How does a nanobody grip a surface where greasy side chains sit right beside charges and exposed backbone? That is the problem posed by this site on a Bacillaceae acylphosphatase, made up mainly of a helix face and its neighboring loops. Covering nonpolar atoms is generally favorable, but any polar group covered along with them loses water and needs a new partner. All structures and binding effects described here are inferred by computation, not observed in experiments.

The target sequence is: MNIRIHLKMKGHVQGVGFRQFTQLTAIEYGLTGWVRNCEDGSVEVEVEGPKPRVDTFVSTLRKGPHRFSHVDSVEIAHKSALENDKQFKIQH

The starting nanobody is: EVQLVESGGGLVQPGGSLRLSCAASGRTSSTYAMGWFRQAPGQEREFVALIFLRGGITDYSDSAKGRFTISRDNAKNTVYLQMNSLKPEDTGVYFCAAKESIDGAKEYWGQGTQVTVSS

Predicted structure:
């Protein structure tokens, strides 16, 4: 069953390759959605696909692209509707 | 196992340029990403630049953007860091790193190459 979630990720997540890591992780797991940097220093993600793959995606993102990035917290909200995105995009 | 050997460091004047090289050997076929990190005396090692080998997508720290370029020579399993407009603040040991898989914790590190920017 496909789900869609919204993530707000806080920590040392900007300027460390995090958005590109997120996009490639989504592609690897066959997921769609988007990622962007927020003005408050956080990274915002919406991701859609099979629940097991979405769960693994979140786990992978918590680890980050390298040991010098650091995810302090993740706020997760489940969306009531799918958007049926065709790809995973980096938004500015 | 992946082995990383950095080269190209040295002493330059402010405003100068250097090109660092990182040669990767061993089991490189599963390498997901390579990058450059630096450490000044008395400071923590910090991210400089990253290249994802699938697709060649790059990213940079704020201090590197516009001055440094990371690139890859696929034929030589070598990653470069072209450093332009160097500043004294860029002084430090530059380490090459490689990450084996997108979801794994395995990271490999070189021994570092010294970059000194001083008049």

Residues are numbered sequentially along each chain, not by an antibody scheme. Each mutant is made from, and compared with, the best design so far, called the template. Mutations are always in the binder. The starting nanobody, our first template, cannot be placed reliably on the target.

We begin with G to Y at position 55, in CDR2, which is predicted to strengthen binding. The complex now has a credible pose, with the tyrosine lying against L24 and I27 of the target helix. Glycine has no side chain, so the gain plausibly comes from covering this nonpolar patch. Y55 enters the template.

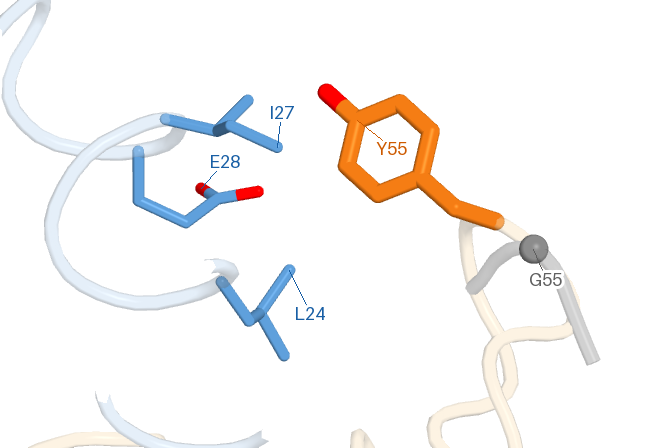
G to Y at position 55, with the old residue in gray, the new side chain in orange and target residues L24, I27 and E28 in blue. The close-ups each come from a single predicted structure, whose polar contacts are dashed; the discussion ignores those that don't recur across predictions.

The next mutant combines F to Y at position 52, Y to L at position 55 and I to T at position 57. It is predicted to weaken binding. In the template, F52 touches target Q20, F21 and L24, Y55 covers target L24 and I27, and I57 meets target Q20. The mutant has no dependable pose. Making CDR2 more polar while removing a ring may be responsible, but the mutations cannot be judged separately.

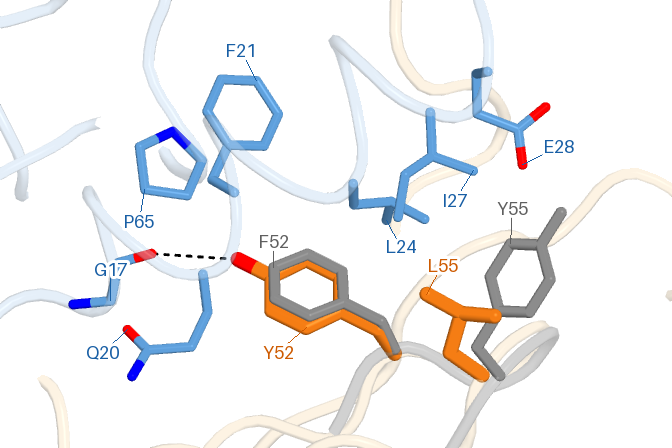
F to Y at position 52 and Y to L at position 55, near target Q20, F21, L24 and I27.

Together, Y to K at position 55, D to Y at position 59 and K to Y at position 99 are predicted to weaken binding greatly. Besides the nonpolar contact of Y55, they put at risk the hydrogen bonds from binder D59 and K99 to the target backbone at G17 and G64, respectively. No trustworthy pose emerges to show which change matters most.

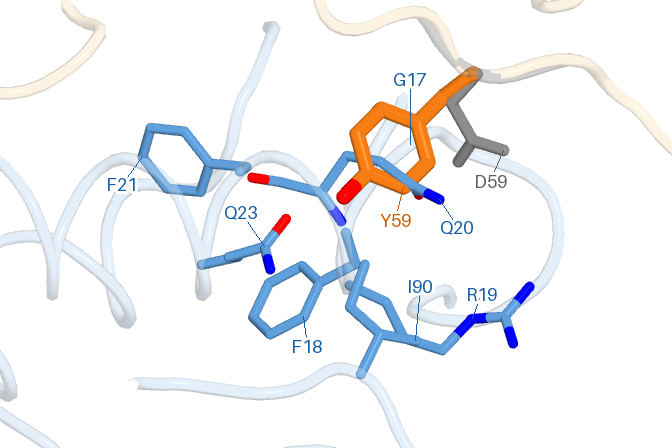
D to Y at position 59, with the mutant laid onto the template's pose near target G17, R19 and Q20.

K to R at position 99, in CDR3, leaves predicted binding about the same. Arginine keeps the hydrogen bond to the backbone of target G64, and both bonds to and rests against target P65. Meanwhile, binder Y32 and I102 lose touch with target L24, and Y55 with target I27. The gains and losses may cancel, and the template keeps lysine.

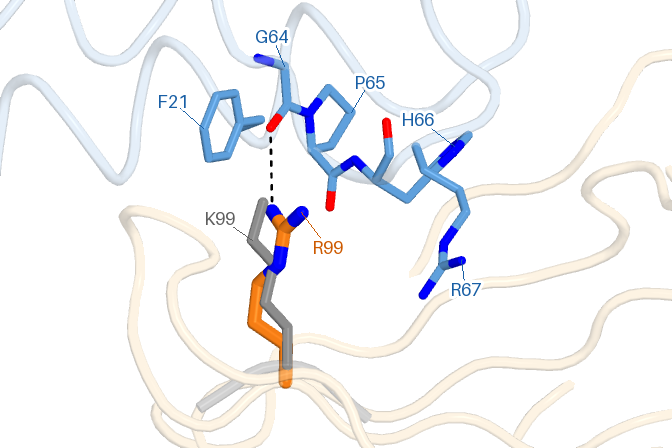
K to R at position 99, beside target F21, G64, P65 and H66.

With M to V at position 34, in CDR1, no appreciable change in binding is predicted. Neither side chain makes steady contact with the target, which fits the neutral result. The mutation is not adopted here.

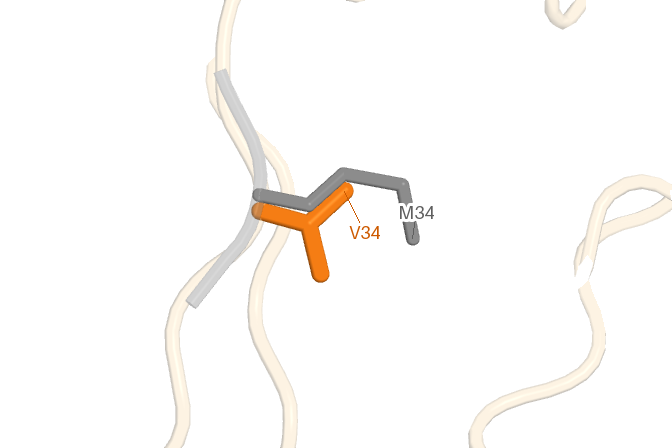
M to V at position 34, with no target residue close enough to be drawn.

Y to T at position 32, also in CDR1, is predicted to leave binding essentially unchanged. Tyrosine leans on target L24, whereas the shorter threonine has no lasting contact. In this template the ring appears dispensable, but removing it gains nothing, so Y32 stays.

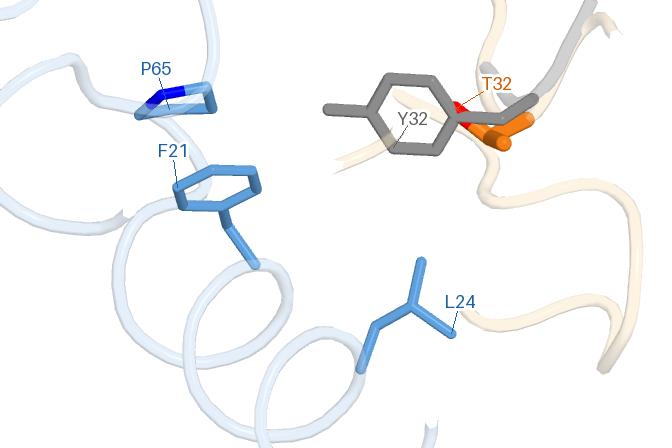
Y to T at position 32, shown with target F21, L24 and P65.

Now pair D to N at position 59 with I to V at position 102. This mutant is predicted to strengthen binding greatly, and the pose shifts. Where I102 touched target F21, L24 and T25, the smaller valine sits among L24, T25, E28 and Y29. Binder N59 stays against target Q20 but gives up the aspartate's contact with G17, hydrogen bond included.

The framework rearranges its contacts too. Binder F47 leaves target H66, meets Q20, and trades packing against G15 for a backbone-to-backbone hydrogen bond with it. Binder E44 gains a hydrogen bond to target H12, while binder F37 loses target F68. The benefit may come from this reseating as a whole, and neither mutation can take the credit alone. Both are carried forward.

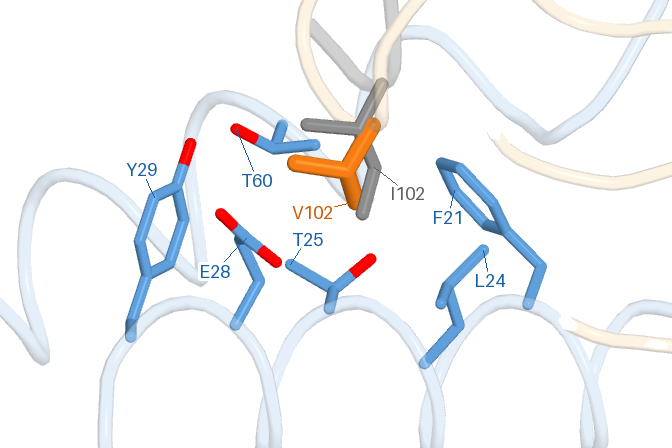
I to V at position 102, among target F21, L24, T25, E28 and Y29.

L to W at position 50, I to V at position 57 and E to D at position 107 are jointly predicted to weaken binding sharply. L50 rested on target Q20, but the bulky tryptophan only grazes it and the nearby loops. V57 loses an already faint contact with target I27. D107 still touches target H66, yet lacks the glutamate's salt bridge and backbone hydrogen bond to target R67, presumably because it is a carbon shorter. Binder V102 also slips off target L24, so the cost may have several sources.

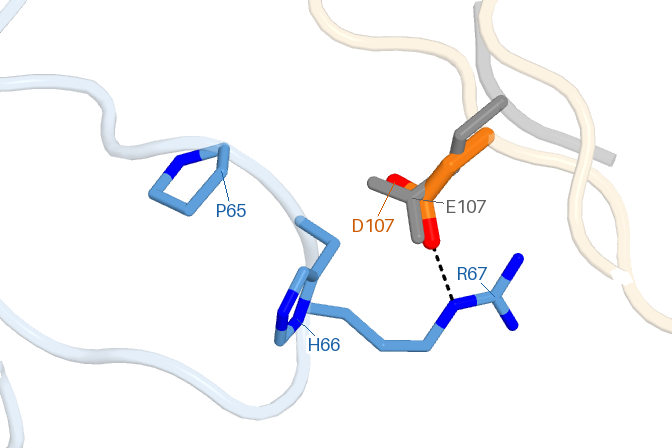
E to D at position 107, next to target P65, H66 and R67.

F to R at position 52, made alone, is predicted to weaken binding severely. The phenylalanine lies against target L24, and with arginine the nanobody has no reliable placement. A likely reason is that a charged group is costly to bury against leucine.

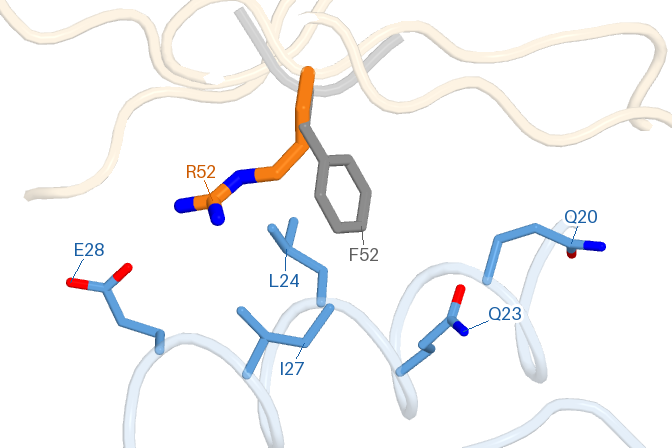
F to R at position 52, with the mutant laid onto the template's pose near target Q23, L24 and I27.

For E to Q at position 107, the prediction is much weaker binding. The glutamate contacts target H66 and engages both the side chain and backbone of target R67, while the mutant yields no convincing pose. Glutamine has nearly the same length but no charge. Read alongside the aspartate mutant, this suggests that the position needs both charge and reach.

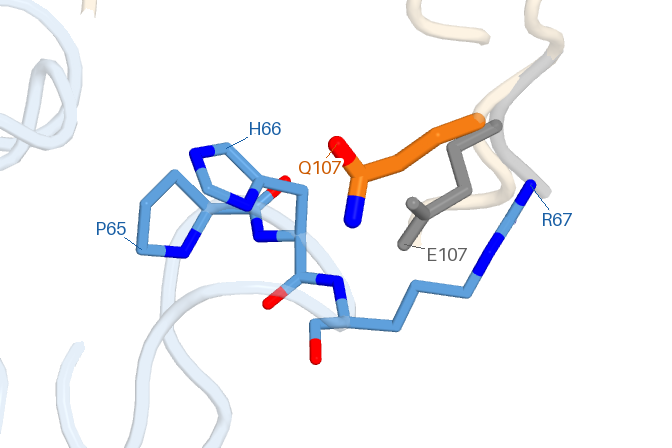
E to Q at position 107, with the mutant laid onto the template's pose beside target P65, H66 and R67.

Changing L to S at position 50 is predicted to weaken binding substantially. Leucine presses against target Q20, which serine scarcely reaches. Even a polar residue like glutamine offers methylene groups to pack against. Since tryptophan also made poor contact here, fit seems to matter more than bulk.

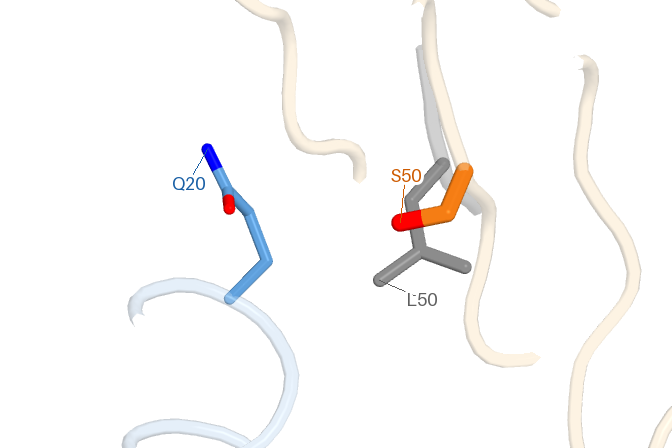
L to S at position 50, opposite target Q20.

Next come Y to F at position 32, M to V at position 34 and K to R at position 99. The combination is predicted to strengthen binding. F32 keeps the tyrosine's packing against target L24 and E28, without the hydrogen bond to E28. R99 keeps the lysine's hydrogen bond to the backbone of target P65 but not its contact with F21, and V34 stays off the target.

These contacts do not explain the gain. The mutations at 34 and 99 were each neutral in an earlier template, but the pose has since shifted, so we cannot credit F32 by elimination. All three join the template.

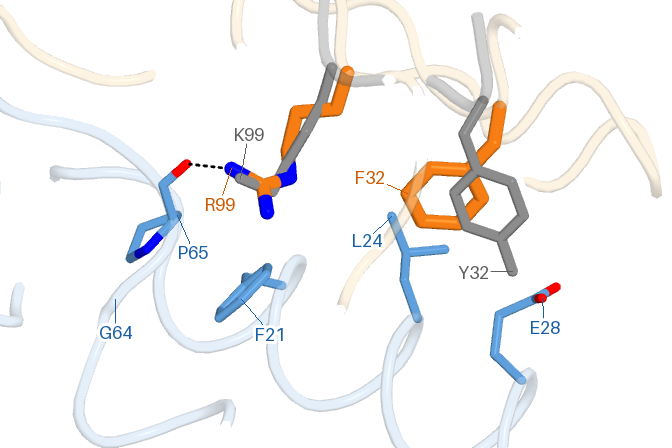
K to R at position 99 and Y to F at position 32, with target F21, L24, E28 and P65.

D to L at position 103, in CDR3, is predicted to weaken binding. The aspartate's hydrogen bond to target Y29 gives way to simple packing, and binder R54 loses its salt bridge to target E28. Added nonpolar contact apparently fails to repay these polar losses.

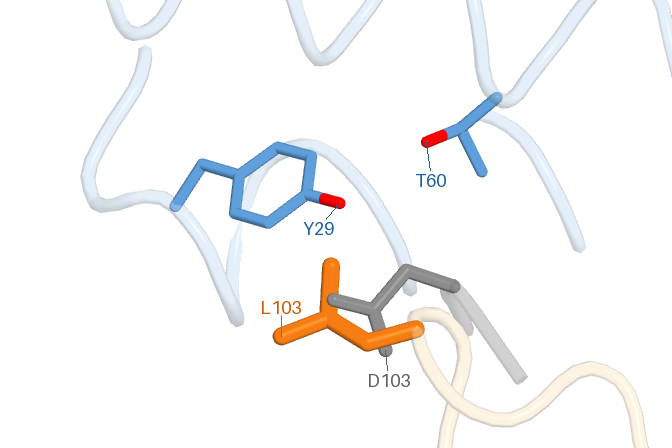
D to L at position 103, near target Y29 and T60.

A mutant with A to Y at position 33, R to W at position 99 and E to D at position 107 is predicted to bind far more weakly. Y33 packs against target L24, which alanine only brushed, and W99 retains the backbone bond to target P65 while adding contact with H66. However, D107 no longer holds target H66 or R67, binder F32 loses target L24 and E28, and V102 loses L24 as well. The larger rings may displace their neighbors, though the shortened acid is also a suspect.

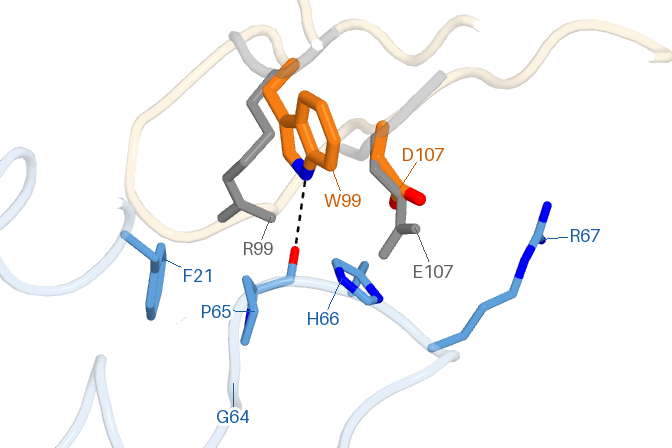
E to D at position 107 and R to W at position 99, by target F21, P65, H66 and R67.

F to L at position 32 is predicted to strengthen binding. Both side chains lie against target L24 and E28, so the contacts alone offer no reason. Perhaps the branched leucine fits the helix more comfortably than a flat ring. L32 becomes part of the template.

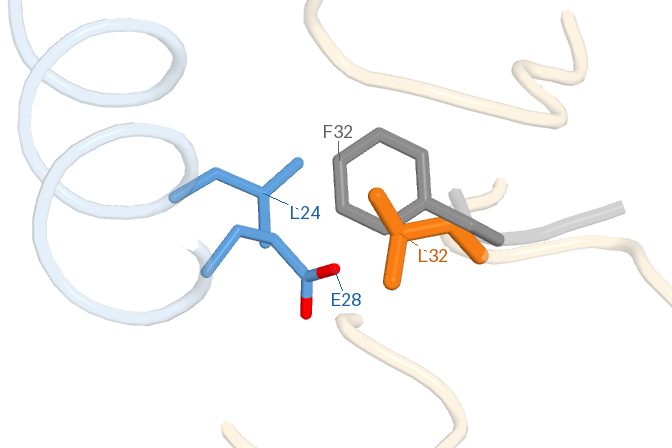
F to L at position 32, against target L24 and E28.

Consider K to E at position 106, in CDR3, which is predicted to weaken binding greatly. Neither residue touches the target steadily, yet the interface changes. Binder L32 moves from target L24 and E28 to F21, binder F47 loses its backbone bond to target G15 and meets H66, and binder F37 meets target F68. The charge reversal seems to act indirectly, possibly through loop shape or longer-range electrostatics.

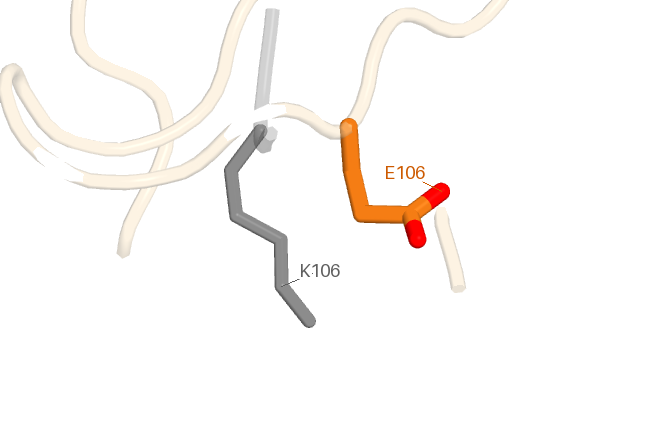
K to E at position 106, with no target residue near enough to appear.

When L to F at position 32 accompanies A to D at position 105, binding is predicted to weaken markedly. Unlike alanine, D105 reaches the target, forming a salt bridge with K63. But the pose shifts: F32 sits on target F21 instead of L24 and E28, and binder F47 exchanges its G15 backbone bond and its contacts with target G17 and Q20 for packing against G15 and H66. A new salt bridge may be worth less than the arrangement it disturbs.

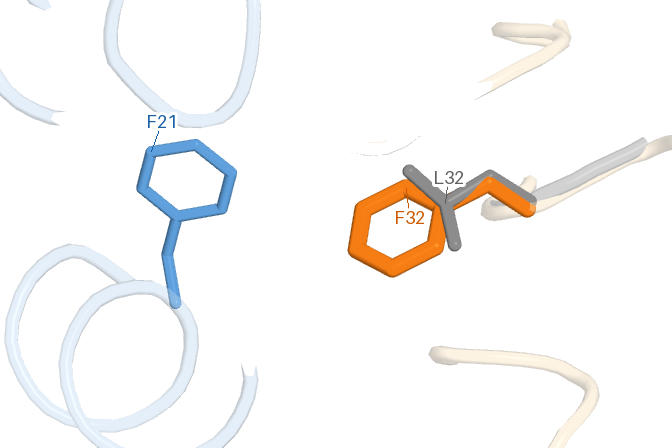
L to F at position 32, with the old binder laid onto the new pose beside target F21.

Another mutant carries L to F at position 32, F to V at position 52 and K to E at position 106, and is predicted to weaken binding. F32 retains target L24 and E28, V52 keeps target L24 but loses I27, and binder R99 loses contact with target F21. The penalty is smaller than for the mutation at 106 alone, a reminder that effects need not add.

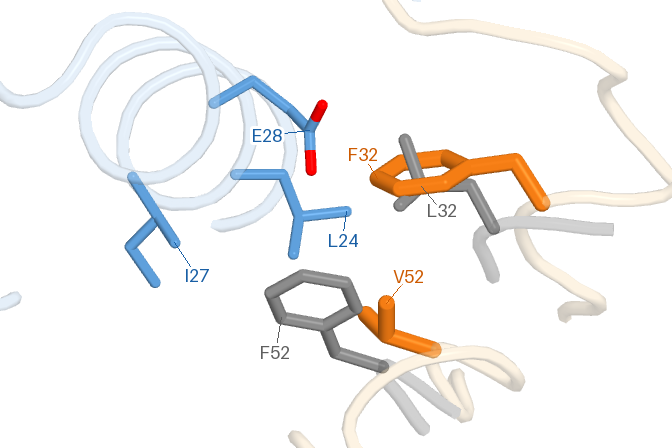
L to F at position 32 and F to V at position 52, facing target L24, I27 and E28.

R to N at position 54, in CDR2, makes little difference to predicted binding. The salt bridge to target E28 disappears with no steady contact in its place, and binder L32 loses target L24. The ion pair may be worth little, as is common when water competes for both charges. The template keeps R54.

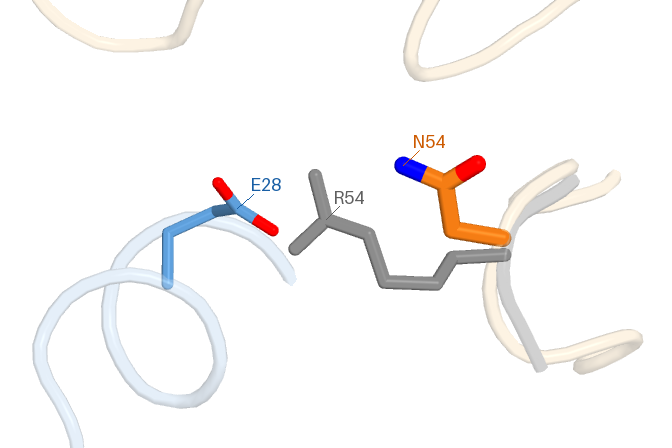
R to N at position 54, shown with target E28.

The best design overall is therefore the template carrying L32, V34, Y55, N59, R99 and V102. It is predicted to bind far more strongly than the starting nanobody, and its interface is modelled with confidence.

Its sequence is: EVQLVESGGGLVQPGGSLRLSCAASGRTSSTLAVGWFRQAPGQEREFVALIFLRYGITNYSDSAKGRFTISRDNAKNTVYLQMNSLKPEDTGVYFCAARESVDGAKEYWGQGTQVTVSS

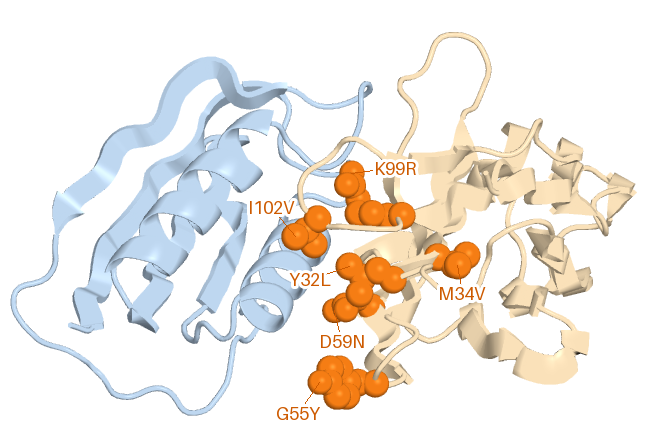
The whole final complex, with the target in pale blue, the binder in pale orange and the side chains that differ from the start as orange spheres.

What does this target want from a binder? Along its helix, the predictions favor well-fitted nonpolar cover: leucine at binder position 32 against target L24 and E28, aromatic rings at 52 and 55 over the L24 and I27 patch, and leucine at 50 against Q20. Valine at 102, nestled between target F21 and Y29, is favored in combination with asparagine at 59, which hydrogen bonds to target Q23 in the final model. Aspartate at 103 is preferred to leucine beside target Y29.

At the target's loops, the favored design uses the backbone of binder F47 to bond to target G15, and arginine at 99 to bond to the backbone of target P65. Framework residues F37, R45 and W109 cover target H66 and F68. Glutamate is strongly preferred at binder position 107, although its salt bridge to target R67 appears in earlier templates and only its contact with H66 in the final model.

The predictions argue against arginine at 52, serine at 50, a neutral or probably a shortened side chain at 107, and glutamate at 106, even though that position lacks a steady contact. Mutants that include large rings at 33, 50 or 99 also fare poorly, though those mutations never appear alone. Above all, the predictions favor side chains that preserve the fit across helix and loops together.